The target is a DUF559 domain-containing protein from Corynebacterium, possibly a single domain of it. The binding site combines a helix near its N-terminus with helical and loop segments further along the chain.

Target sequence: MRRAPLESWARAQILTADLPEITSVEPQVPVLGGSRRVDLMVNGFLVVETDGELKYDGSTGVAPTEQMRRDRERDRELSNAGIPRMHVTYGDLANVVKGESRFIRMLRETLQAHARRAA

The starting design is a 91-residue minibinder: DEERYKELLLKLLNEGKKVSDAEIEEIADFIIENPEIAFIIFVEILKEGNLNFNKEDRFLAKSLMGYIWYQITGDMEKGIEYFKKKLEEIQ

Co-folded model of the target and the binder:
Amino acid sequence: MRRAPLESWARAQILTADLPEITSVEPQVPVLGGSRRVDLMVNGFLVVETDGELKYDGSTGVAPTEQMRRDRERDRELSNAGIPRMHVTYGDLANVVKGESRFIRMLRETLQAHARRAA
Amino acid sequence: DEERYKELLLKLLNEGKKVSDAEIEEIADFIIENPEIAFIIFVEILKEGNLNFNKEDRFLAKSLMGYIWYQITGDMEKGIEYFKKKLEEIQ
Repeated sequence: MRRAPLESWARAQILTADLPEITSVEPQVPVLGGSRRVDLMVNGFLVVETDGELKYDGSTGVAPTEQMRRDRERDRELSNAGIPRMHVTYGDLANVVKGESRFIRMLRETLQAHARRAA
Repeated sequence: DEERYKELLLKLLNEGKKVSDAEIEEIADFIIENPEIAFIIFVEILKEGNLNFNKEDRFLAKSLMGYIWYQITGDMEKGIEYFKKKLEEIQ
């Protein structure tokens, strides 16, 4: 039902980290001509999807197996369109080493990898 | 409730790696449902001095304050800046 907590906290972590690789973060961005909406878009191209474990236990009002099918179809559509994306869990946000969450480390590395390819 | 939220928040801020995904979601749900109370309790924790302020604790605390302030006001950056000032005052 609500994925805003994980998404909003991920966005707050991006602001807290203040990475030089990041120029923009937009929540709830329409993609694929408006047929899909992604949780966050970084730098106008990188999708960040926040994956709460509880959405697969039926708490969203959708059966867990149907939710898994919908998630696979969404991932296929984004992948077929060539939209780069990463998935983030609560553990990624809470696991901090040397002042940086696992999420922020993964995000920085992903952005750096894309920057090398664009060069 | 308030007591459960305070317990979990202290655990997250002091021992983040030991907090389960379900416990983190309890914290987040409380903040969404009770943002002003969540803010008051967070400030009480900061004033009580029960936190071990290494860099890891500061990152989580700052990002959570931004999240709480966003729920109250829509301004994450003010929440992050508020926490930075509170850390300086605790020193």

All structures and binding effects here come from computation rather than measurement. Each step edits the binder and is compared with the baseline, the best design up to that point.

Step 1 makes L64Y, which is expected to give a weaker binder. L64, in binder helix 4, rests against target W9, and the tyrosine variant cannot be placed reliably. The larger ring may not fit beside the tryptophan.

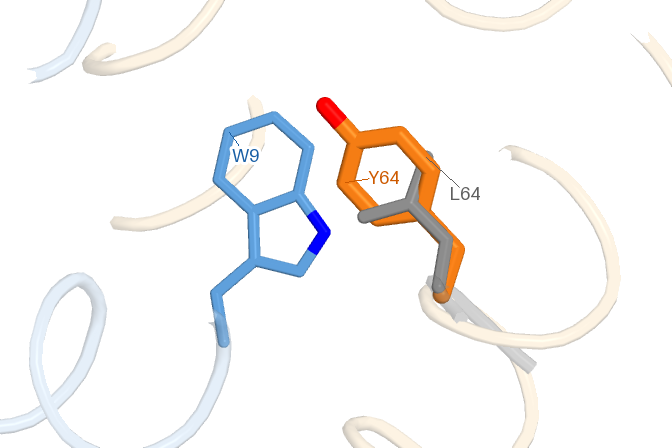
L64Y beside target W9, with the old side chain gray, the new one orange and target residues blue. These views use one predicted model apiece and draw its polar contacts as dashes; the text follows the consensus of the predictions, so the two can differ.

Step 2, I80Q, is predicted to be tolerated, with no real change. In helix 5, isoleucine lies against target L15 and T16, whereas glutamine hydrogen-bonds to T16 and the backbone of target A12. The polar contacts plausibly offset the lost packing. The baseline keeps I80.

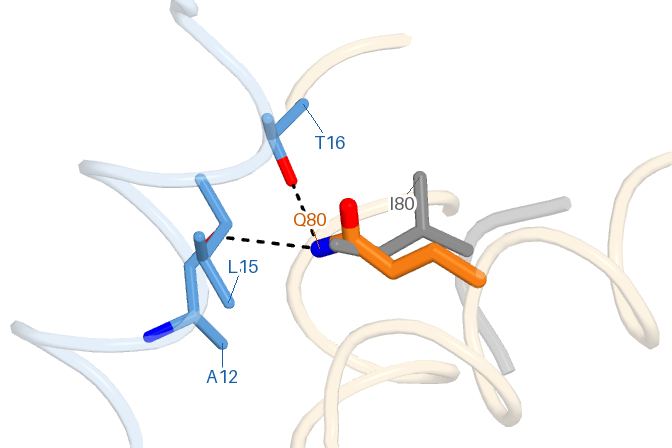
I80Q with target A12, L15 and T16.

Step 3 pairs E25D with M76R, and the modelled interaction gets much weaker. E25, in helix 2, contacts target L54 and Y90, while M76, in helix 5, nestles among target S8, R11, A12 and L15. No trustworthy complex emerges. Arginine could be repelled by target R11, but neither edit is tested alone.

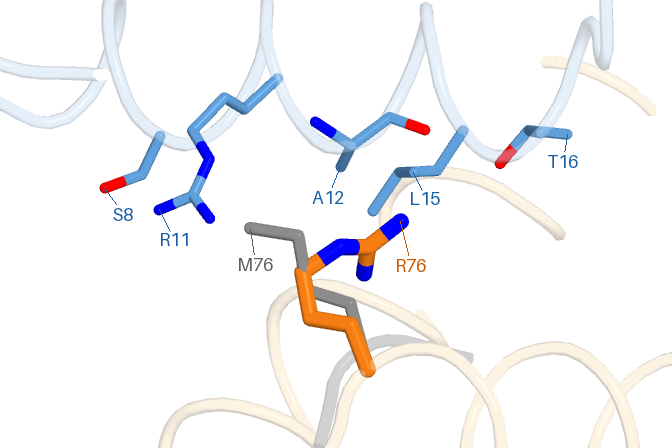
M76R with target S8, R11, A12, L15 and T16.

Step 4 tries I80V, which comes out behind in the prediction. The docking becomes uncertain. Valine may be too short to reach target L15 and T16 as isoleucine does, and it cannot compensate with glutamine's hydrogen bonds.

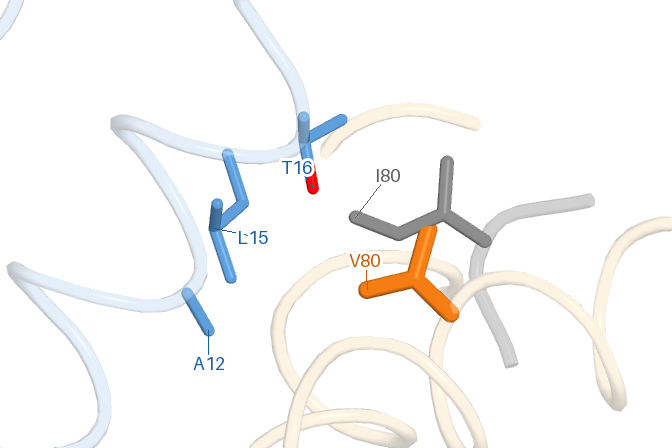
I80V with target A12, L15 and T16.

Step 5, K62I, is predicted to be advantageous. Both side chains meet target T16 from helix 4, but a compact, uncharged one may suit the threonine's methyl group better. Binder I80 also gains contact with target A12, and binder K84 now touches T16 and hydrogen-bonds to its backbone. K62I enters the baseline.

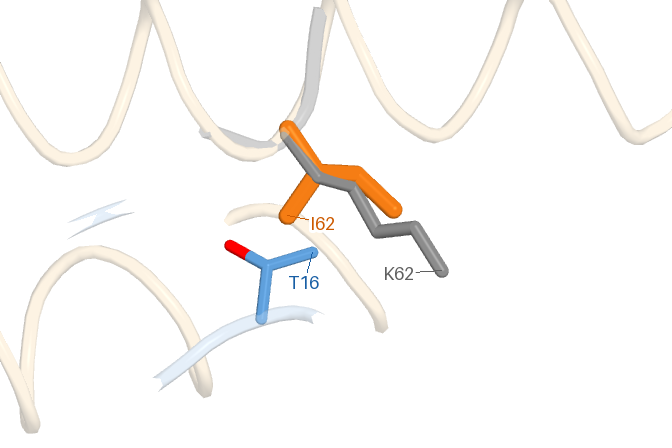
K62I beside target T16.

Step 6 combines F59H and S63N, and is predicted to be highly damaging. In the baseline's helix 4, F59 spreads over target Q13, T16, A17 and G99, and S63 hydrogen-bonds to target W9 beside A12 and Q13. The variant has no dependable binding mode. A more polar ring, crowding at the serine's position, or both could be responsible.

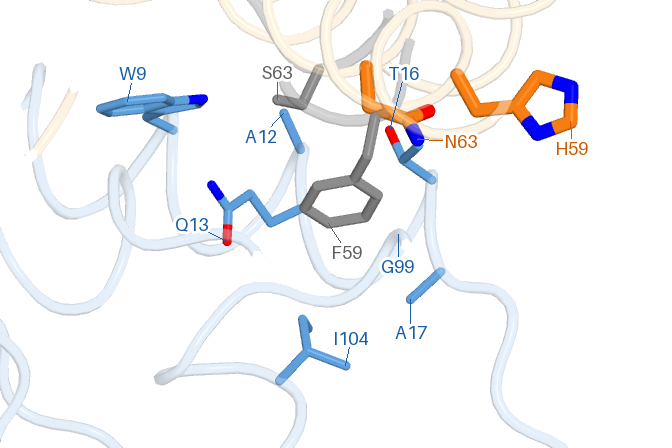
F59H and S63N, laid onto the earlier design's pose, with target W9, A12, Q13, T16 and A17.

Step 7 joins K55R to L64Y, and a much weaker binder is expected. Binder K55 only grazes target G99, whereas L64 sits against target W9. Again the placement is unreliable. The tyrosine is suspect after step 1, though arginine may add to the loss.

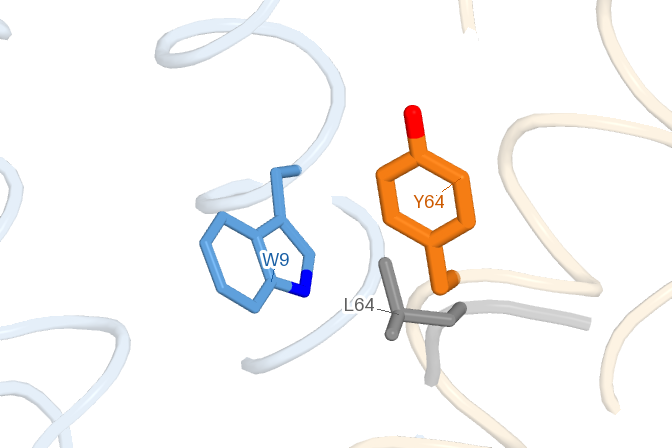
L64Y next to target W9.

In step 8, L60Q is predicted to be harmless but brings no gain. This helix 4 position keeps target V96 and trades contact with target W9 for hydrogen bonds to target Q13 and the L93 backbone. Binder L12 and F59 pick up contacts, while binder D21 and S63 lose hydrogen bonds. The changes appear to cancel, and L60 stays.

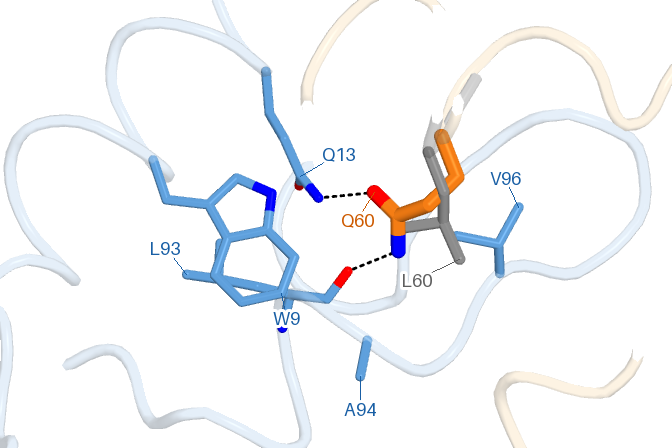
L60Q with target W9, Q13, L93, A94 and V96.

With S63D and L64V in step 9, the design comes out far behind in the prediction. Both original residues contact target W9, and the variant finds no convincing arrangement. Burying a charge there could be costly, as could shortening the leucine; their effects are not separated.

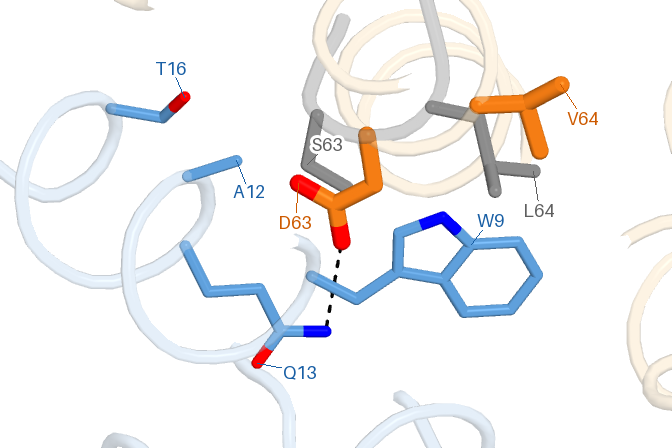
S63D and L64V with target W9, A12, Q13 and T16.

Step 10, E25I with F59H, is predicted to be very harmful. The edits alter the residue facing target L54 and Y90 and the ring between the target's N-terminal helix and G99, leaving the complex poorly defined. F59H recurs from step 6, suggesting that histidine is a poor substitute, although it is never isolated.

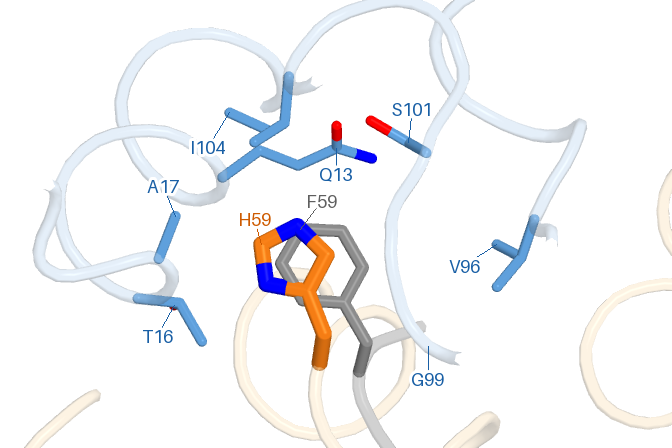
F59H with target Q13, T16, A17, V96 and G99.

Step 11 makes E56D and Y67A, both in helix 4, and the modelled interaction gets stronger. Aspartate retains contact with target V96 and V97 and the hydrogen bond to the target K98 backbone, adding one to the G99 backbone. The shorter acid may fit this loop more closely. Alanine gives up tyrosine's contact with target P5 but keeps S8. Elsewhere, binder F59 gains target V96, while binder D21, I24 and I80 lose some contact. Credit belongs to the pair, and both join the baseline.

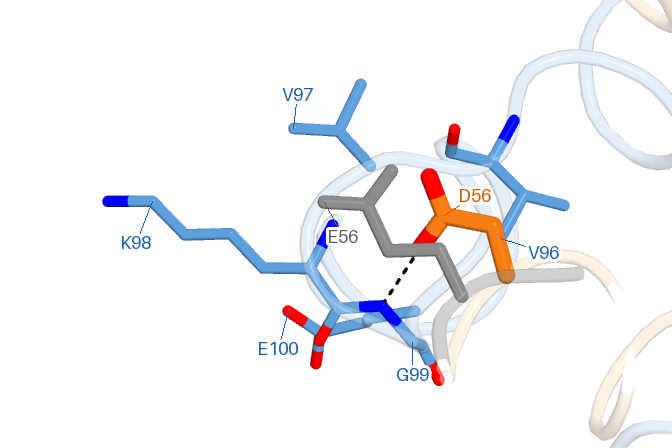
E56D with target V96, V97, K98 and G99.

Step 12 applies L60Q to this baseline, and it is predicted to be severely damaging. Glutamine again keeps target V96 and loses W9, but now hydrogen-bonds to the target A94 backbone instead of Q13 and L93. It may no longer make up for the lost leucine, though the contacts do not fully explain the size of the drop. Tolerance of an edit can depend on the surrounding design.

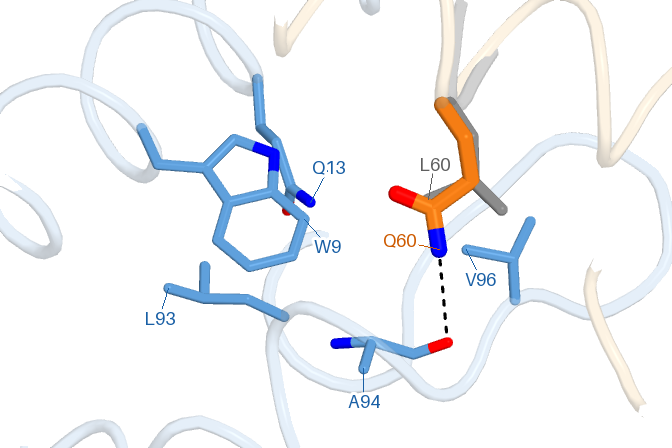
L60Q among target W9, Q13, L93, A94 and V96.

Step 13, F53K with Y70E, is expected to yield a weaker binder. Binder loop position 53 has no lasting target contact with either side chain. In helix 4, Y70 lies against target R3 and hydrogen-bonds to it through its own backbone; glutamate instead forms a hydrogen bond with target S8 and a salt bridge with R11. Exposed polar pairs may be worth less than the ring's contact, or F53K may disturb the binder's fold.

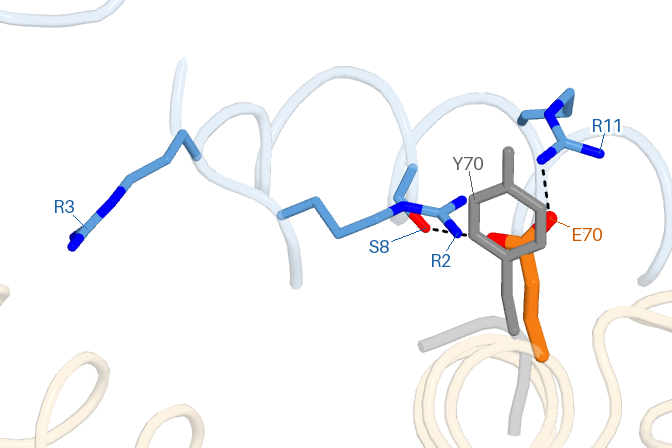
Y70E with target R2, R3, S8 and R11.

Step 14 introduces E25K and D57A, which together are predicted to be helpful. By now E25 only brushes target Y90, whereas lysine lies against target L54. Position 57, in helix 4, makes no consistent target contact before or after, and binder K55 gains contact with target G99. Lysine's long aliphatic stem and the removal of negative charge are both possible reasons. The baseline takes both edits.

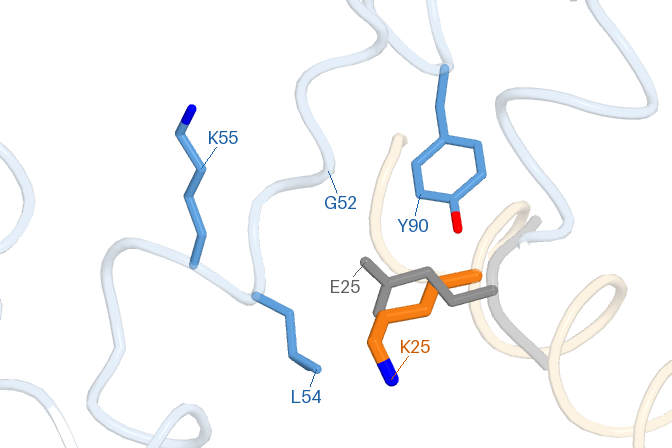
E25K with target G52, L54, K55 and Y90.

Step 15 tests K17Y and Q71D, and the modelled interaction weakens sharply. Binder loop residue K17 skims target A94 through V97, which tyrosine fails to engage. Position 71, in helix 4, shifts its faint contact from target R3 to S8. Binder D21 and K25 lose target Y90 and L54 respectively, so helix 2 may be displaced, even as binder K84 gains contact with target T16.

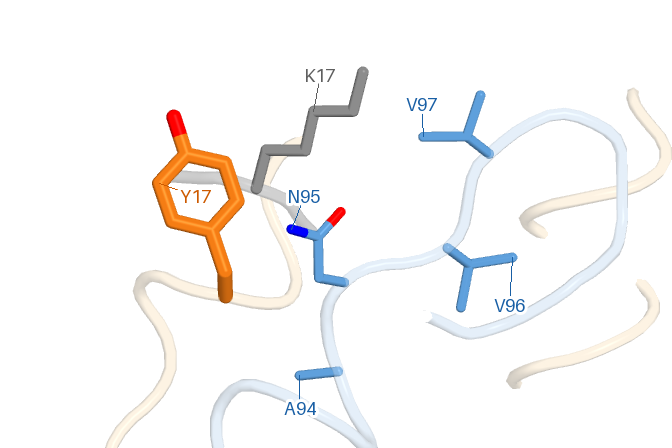
K17Y with target A94, N95, V96 and V97.

In step 16, F59W with Y70E comes out behind in the prediction. Tryptophan keeps phenylalanine's partners, reaches target S101 and I104, and hydrogen-bonds to the target G99 backbone, but binder K55 loses target K98 and G99. Glutamate again swaps target R3 for S8 and R11. Since Y70E also features in step 13, it may be the liability, leaving tryptophan's own effect unresolved.

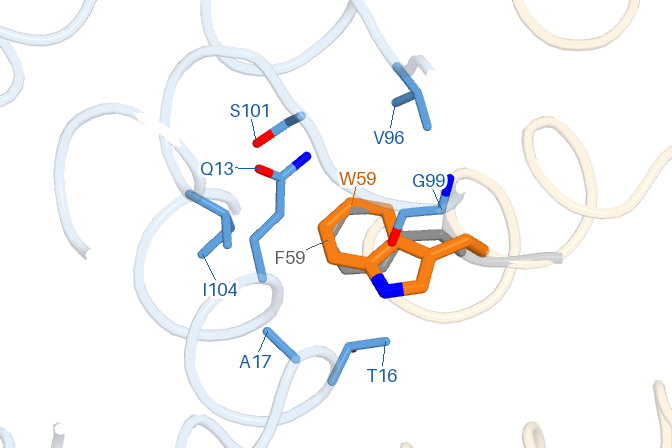
F59W with target Q13, T16, A17, V96, G99, S101 and I104.

Step 17, A28L with G66L, is predicted to be tolerated, leaving binding about level. In helix 2, L28 extends alanine's contact with target P5 to L6, W9 and Y90. In helix 4, L66 reaches target A12 and L15, which glycine does not, while binder I80 loses A12. The added contact yields no net benefit, and neither edit is kept.

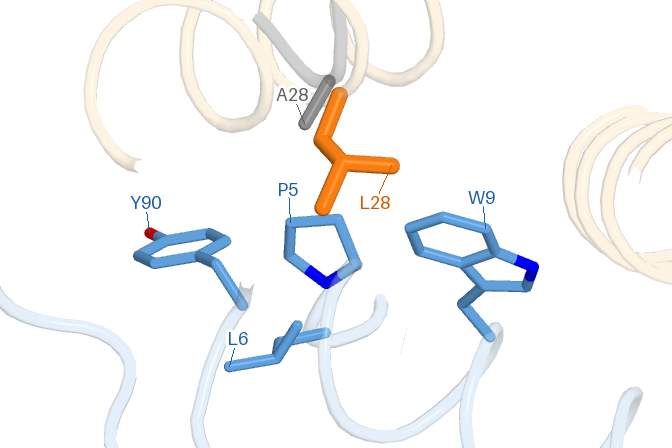
A28L with target P5, L6, W9 and Y90.

The best design is the baseline from step 14, carrying E25K, E56D, D57A, K62I and Y67A. It has a confidently modelled interface and is expected to be a much stronger binder than the start.

Final sequence: DEERYKELLLKLLNEGKKVSDAEIKEIADFIIENPEIAFIIFVEILKEGNLNFNKDARFLAISLMGAIWYQITGDMEKGIEYFKKKLEEIQ

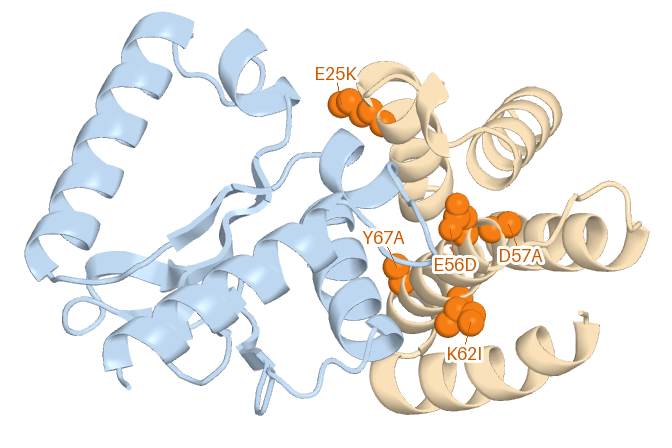
The final complex, with the target pale blue, the binder pale orange and side chains that differ from the start as orange spheres.

The predictions favor a largely nonpolar binder face along the target's N-terminal helix: leucines at 60 and 64 against target W9, a small hydrogen-bonding serine at 63, phenylalanine at 59 bridging to target V96 and G99, isoleucine at 62 against target T16, and M76 and I80 covering target A12 and L15. Toward the edges, they favor a short acid at binder position 56 for the target K98 and G99 backbone, lysine at 25 beside target L54, and alanines at 57 and 67, although these are supported only in pairs.

They disfavor tyrosine at binder position 64 and valine at 80, and glutamine at 60 is risky. On evidence from paired edits, they also argue against histidine at 59, larger or charged residues at 63, arginine at 76, glutamate at 70, and K17Y with Q71D. Extra contacts, even a salt bridge, do not by themselves improve predicted binding.